User: The target is a Peptidase A2 domain-containing protein from Rotaria.

Target sequence: MKKKKSSPLCSSSIEVPVNNIVIKVLVNTGAAISLIHETTLHNMKHKPIDTCSLKEVHIANGGFISLIGLVHLNVQLNHFNTGVNVYVTWDLVCSMLLSQVG

Starting minibinder sequence: QPLDLALINLPKEEQKEIKKGKSDKERHEIGKRILERRLNVSAEFKASQDYGKNIIYLYKVTKKKKGKTRSMLVLVPISN

Backbone model:
């Protein structure tokens, strides 16, 4: 039986420094918003989670992801730093998920 | 102000087009034009980082509509 714990090196994931911690980020073509697992936030210093009006997001298989709130994080590429908005959830199988455009 | 972050997966032909640039500046400009066409936005290159199998470009994209300006960040992975 083949486990998918460790993706091949040419997968749809990227590593991004977020709040000074490198996080493996998965890309989901079905997600309209970007998400972070609450436990990933516990491993970093972060600003308070803000209340948001969006309470859930629907996924392609007809299920739901419940949203806890919105958090403002810092993303670093090389020497560039920028603030980003990411929704917080308990219901994620990965550390962080990016929405896809285009 | 924090921005939304998203990613775009470009078709292989557009990735090849970017790689035909002879300098980093040229490659960043090609990526900019591709994003502007695909998303109907103004794009500004902000950064890149090489992860071995991929190089990731980061753009800030901006769209004006009815006098309002909205911006977001877009990651562009390009296979090495």

Expert: All structures and binding changes discussed here are computed predictions, not experimental observations.

User: Would L7V in the binder be considered an affinity-maturing mutation?

Expert: Yes, predicted affinity improves, and this variant becomes the incumbent. In the binder's first strand, Val7 keeps leucine's contact with target Val27 and its backbone hydrogen bonds to Ser99 and Val101, but trades Leu98 for Gln100. Binder Leu5 gains a backbone hydrogen bond to target Ser99, so strand-favoring valine may help the two backbones pair.

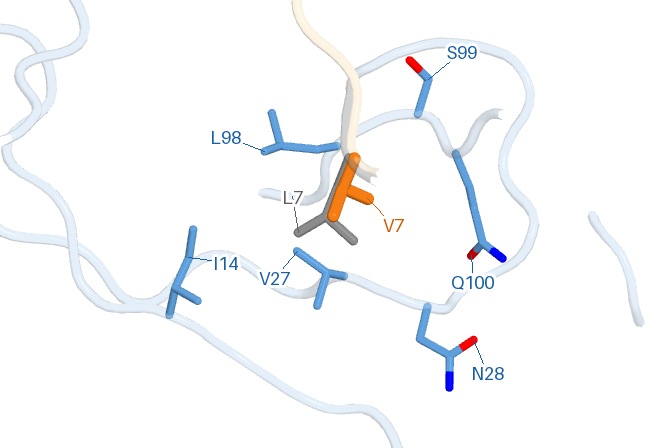
L7V near target Val27, Leu98 and Gln100, with the old side chain gray, the new one orange and target residues blue. These views use one predicted model apiece and draw its polar contacts as dashes; the text counts only contacts that most of the models share.

User: With Q49Y, does the binder become less sticky toward the target?

Expert: Yes, it is predicted to be less sticky. In the second strand, Gln49 lies against target Leu77 and Asn78. Tyrosine keeps the hydrogen bond to Asn78's backbone but packs against Ile14 and Val16 instead. The binder shifts, and its Leu5 loses target Leu98 and Ser99, which may outweigh the new contacts.

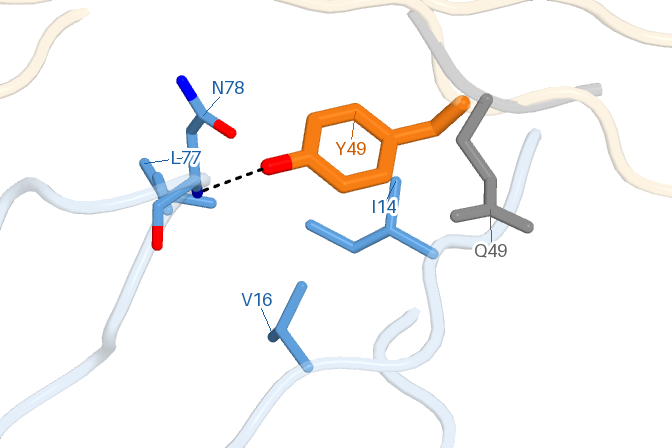
Q49Y near target Ile14, Val16, Leu77 and Asn78, with the old binder overlaid on the new pose.

User: If we swap in L58S, does the binder hold onto the target any differently?

Expert: Yes, it loses hold in the prediction. Leu58, in the third strand, rests on target Phe80. The variant cannot be placed reliably, but small, polar serine probably leaves that ring poorly covered.

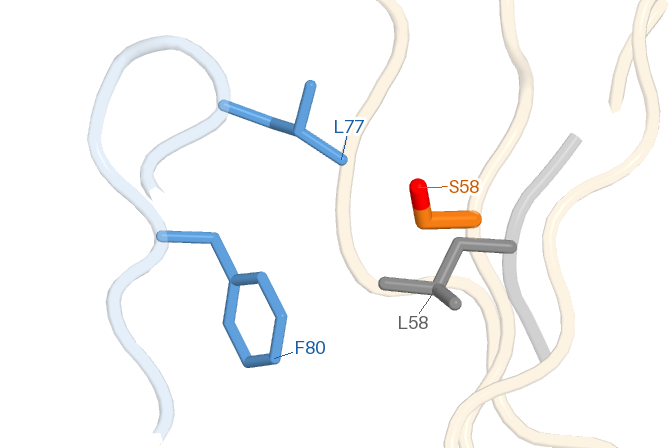
L58S beside target Leu77 and Phe80.

User: Does the A6Q variant bind less well than the incumbent?

Expert: No, it is expected to bind about as well, so Ala6 stays. Both residues contact target Ser99 and Val101 from the first strand. Glutamine adds a hydrogen bond to Ser99 while binder Leu5 loses its own, possibly an even trade.

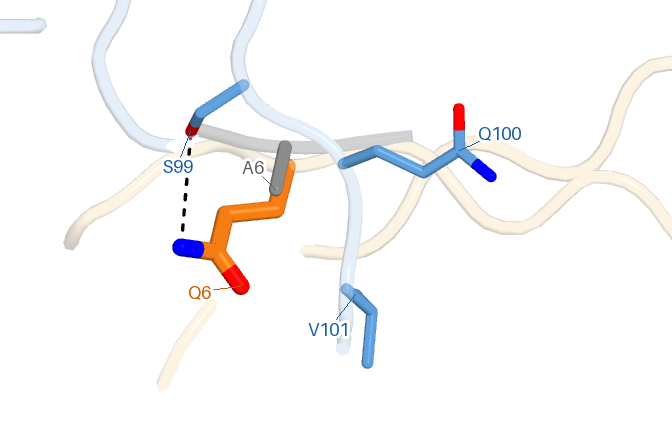
A6Q beside target Ser99, Gln100 and Val101.

User: With L5P, is binding tightened or loosened?

Expert: Greatly loosened, by the look of the prediction. First-strand Leu5 packs against target Val75, Val84 and Leu98 and makes backbone hydrogen bonds to Ser34 and Ser99. No dependable arrangement emerges with proline, which lacks a backbone amide hydrogen and likely disrupts both pairing and packing.

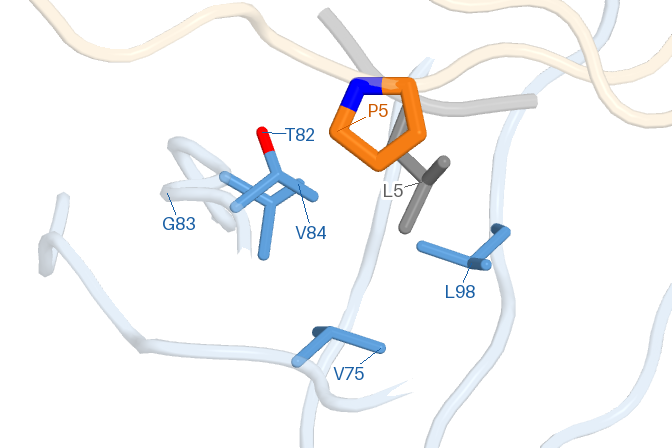
L5P among target Val75, Val84 and Leu98.

User: Would P2S be a gain or a loss for binding?

Expert: Neither, as modelled, and Pro2 remains. In the binder's opening loop, proline touches target His72 and Asn85. Serine substitutes a hydrogen bond to His72, apparently of similar value.

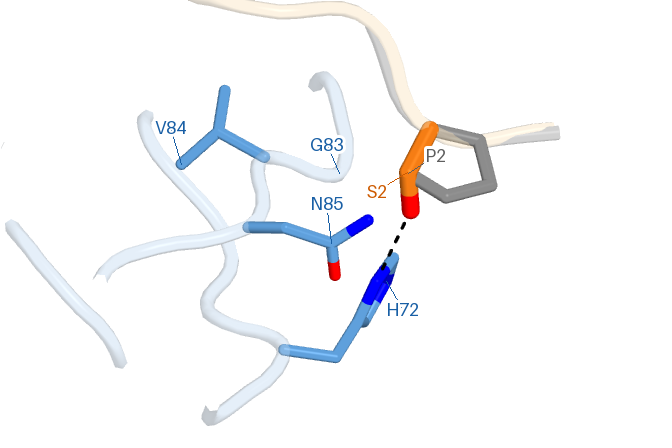
P2S near target His72 and Asn85.

User: Would A6L count as affinity-maturing?

Expert: No, it erodes predicted affinity. Alanine fits against target Ser99 and Val101, whereas the leucine variant's placement is uncertain. Since glutamine is tolerated, size alone is an unlikely cause; leucine's branching or inability to hydrogen-bond through its side chain may matter.

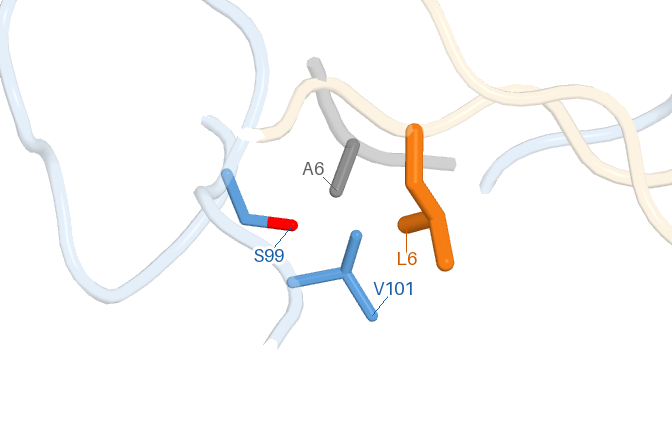
A6L beside target Ser99 and Val101.

User: Does N9S make the binder less sticky?

Expert: No, it is computed to be about equally sticky, so Asn9 stays. This loop asparagine contacts target Asn28 and hydrogen-bonds to Gln100, while serine only grazes Val27 and Gln100. The asparagine's contacts therefore seem dispensable.

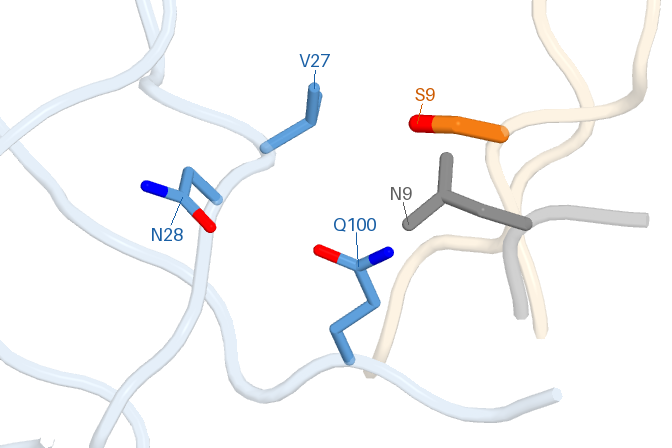
N9S near target Val27, Asn28 and Gln100.

User: If we swap in R38G, does the binder's hold change?

Expert: Yes, its predicted hold weakens. Arg38, in the second helix, scarcely reaches target Gly102, and the variant has no trustworthy bound structure. Contacts do not explain the loss, though glycine may destabilize the helix.

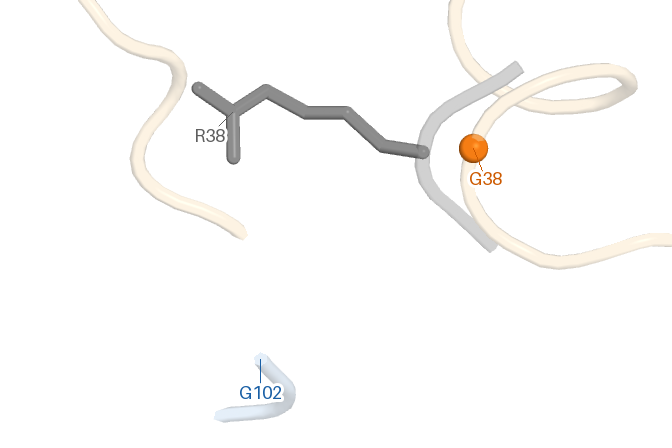
R38G near target Gly102.

User: Does V74L bind less well than the incumbent?

Expert: No, about as well by prediction, and Val74 is kept. Either fourth-strand residue meets target Val101. With leucine, binder Ala6 and Ile8 lose contact with that valine, so the larger side chain may simply redistribute the packing.

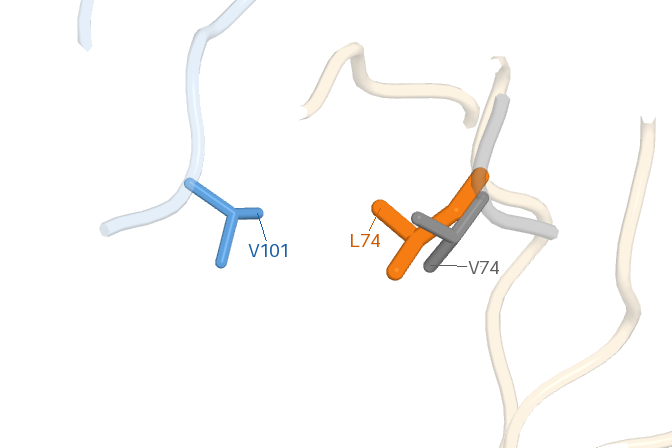
V74L beside target Val101.

User: Does L3F tighten or loosen binding?

Expert: Seemingly neither, in the model. Loop residue Leu3 only skims target Gly83, Val84 and Asn85, and phenylalanine likewise skims the latter two. The ring apparently finds nothing to fill.

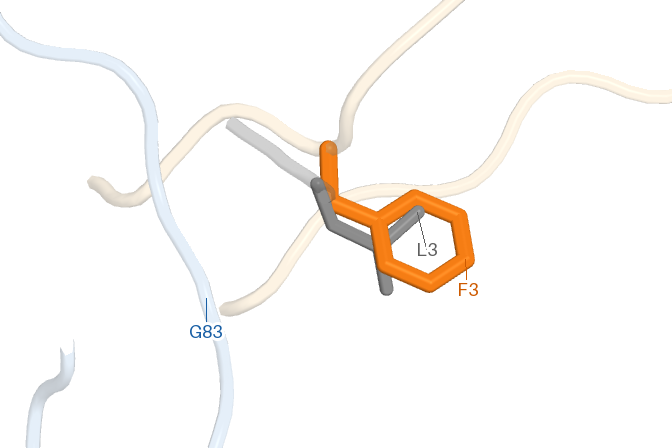
L3F near target Gly83.

User: Would R38E be a gain or a loss?

Expert: A large predicted loss. Arginine's faint contact with target Gly102 cannot account for it, and the variant's position is unresolved. With glycine also unfavorable, the positive charge may support the binder's fold or its attraction to the target, making reversal costlier than removal.

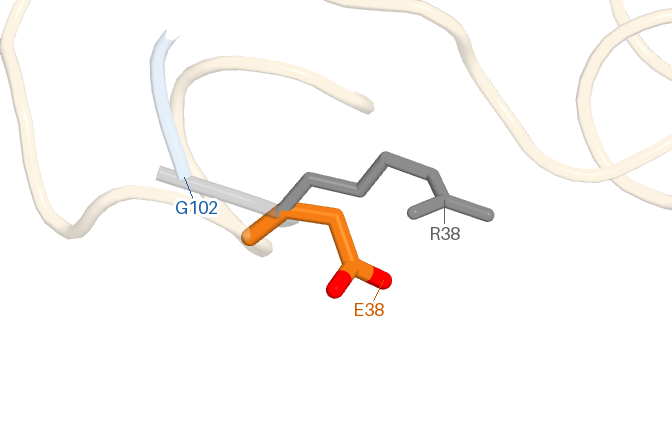
R38E near target Gly102.

User: Would L3V mature the affinity?

Expert: No, computed affinity stays flat, and Leu3 remains. Valine brushes target Thr82, Gly83 and Val84, engaging as lightly as leucine does. This loop position seems indifferent among the hydrophobic side chains tried.

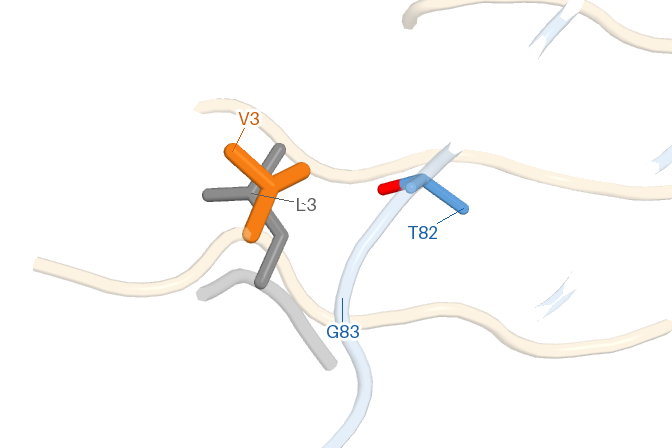
L3V near target Thr82 and Gly83.

User: With Y51D, does the binder become less sticky?

Expert: No, it is predicted to become stickier, and Y51D joins L7V in the incumbent. Loop residue Tyr51 leans on target Leu77; aspartate instead hydrogen-bonds to the backbone of Glu15. A short polar side chain plausibly suits this strand edge, despite the glutamate's like charge.

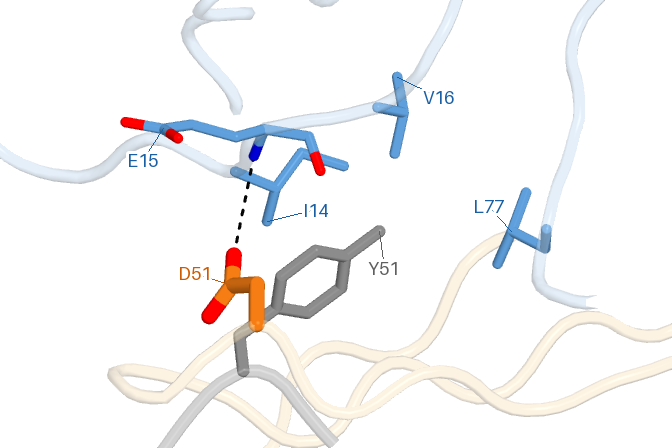
Y51D near target Glu15, Val16 and Leu77.

User: If we swap in I56V, does the binder hold on any differently?

Expert: Not really; the modelled hold is much the same, so Ile56 stays. Both third-strand residues pack against target Ile14 and Leu77, suggesting that isoleucine's extra carbon adds little.

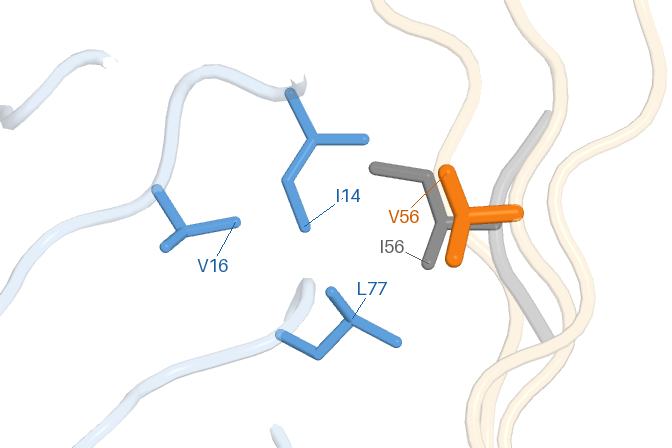
I56V beside target Ile14, Val16 and Leu77.

User: Does Q49Y, now alongside Asp51, bind less well than the incumbent?

Expert: No, it is predicted to bind far better and becomes the incumbent. Gln49 contacts target Leu77 and hydrogen-bonds to Asn78's backbone. Tyrosine gives up that bond but spreads across Val16, Pro17 and Leu77, a hydrophobic patch suited to a ring. Binder Ser48 gains a backbone hydrogen bond to target Asn78, while binder Ile56 and Leu75 lose touch with Leu77.

Only Y51D separates this variant from the earlier Q49Y. Removing Tyr51 from target Leu77 may free the space that Tyr49 needs.

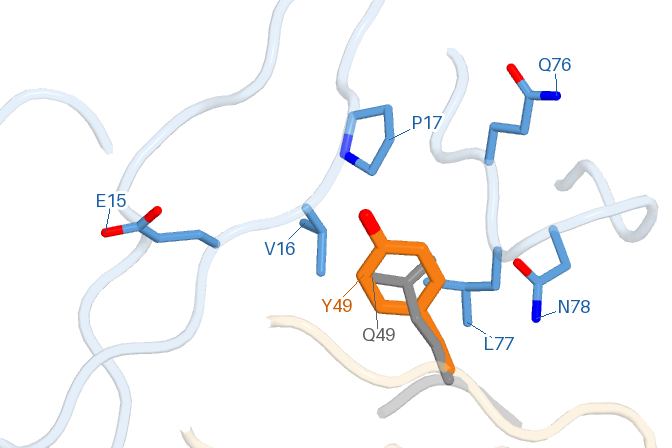
Q49Y among target Val16, Pro17, Leu77 and Asn78.

User: Which design is best overall?

Expert: The one carrying L7V, Y51D and Q49Y, which has a confidently modelled interface and far better predicted binding than the start.

Final sequence: QPLDLAVINLPKEEQKEIKKGKSDKERHEIGKRILERRLNVSAEFKASYDDGKNIIYLYKVTKKKKGKTRSMLVLVPISN

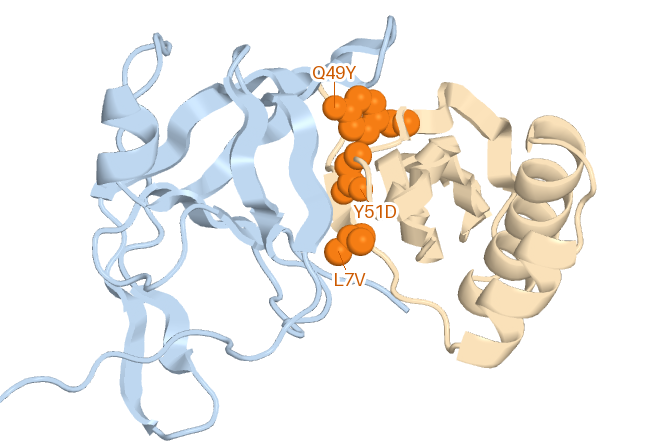
The final complex, with the target pale blue, the binder pale orange and side chains that differ from the start as orange spheres.

User: What does this target want from a binder?

Expert: The predictions favor a binder strand that pairs with the backbone of target Ser99 and Val101, with valine at binder position 7 against Val27 and leucine at 5 against Val84 and Leu98. They also favor hydrophobic cover for target Phe80 from binder Leu58. An aromatic ring at binder position 49 suits target Val16, Pro17 and Leu77, but helps with aspartate at 51, bonded to the target's Glu15 backbone, and hurts with tyrosine there.

Binder positions 2, 3, 9, 56 and 74 tolerate the substitutions tried, and position 6 accepts alanine or glutamine. The predictions argue against proline at 5, leucine at 6, serine at 58, and glycine or glutamate in place of Arg38, even though that arginine hardly meets the target.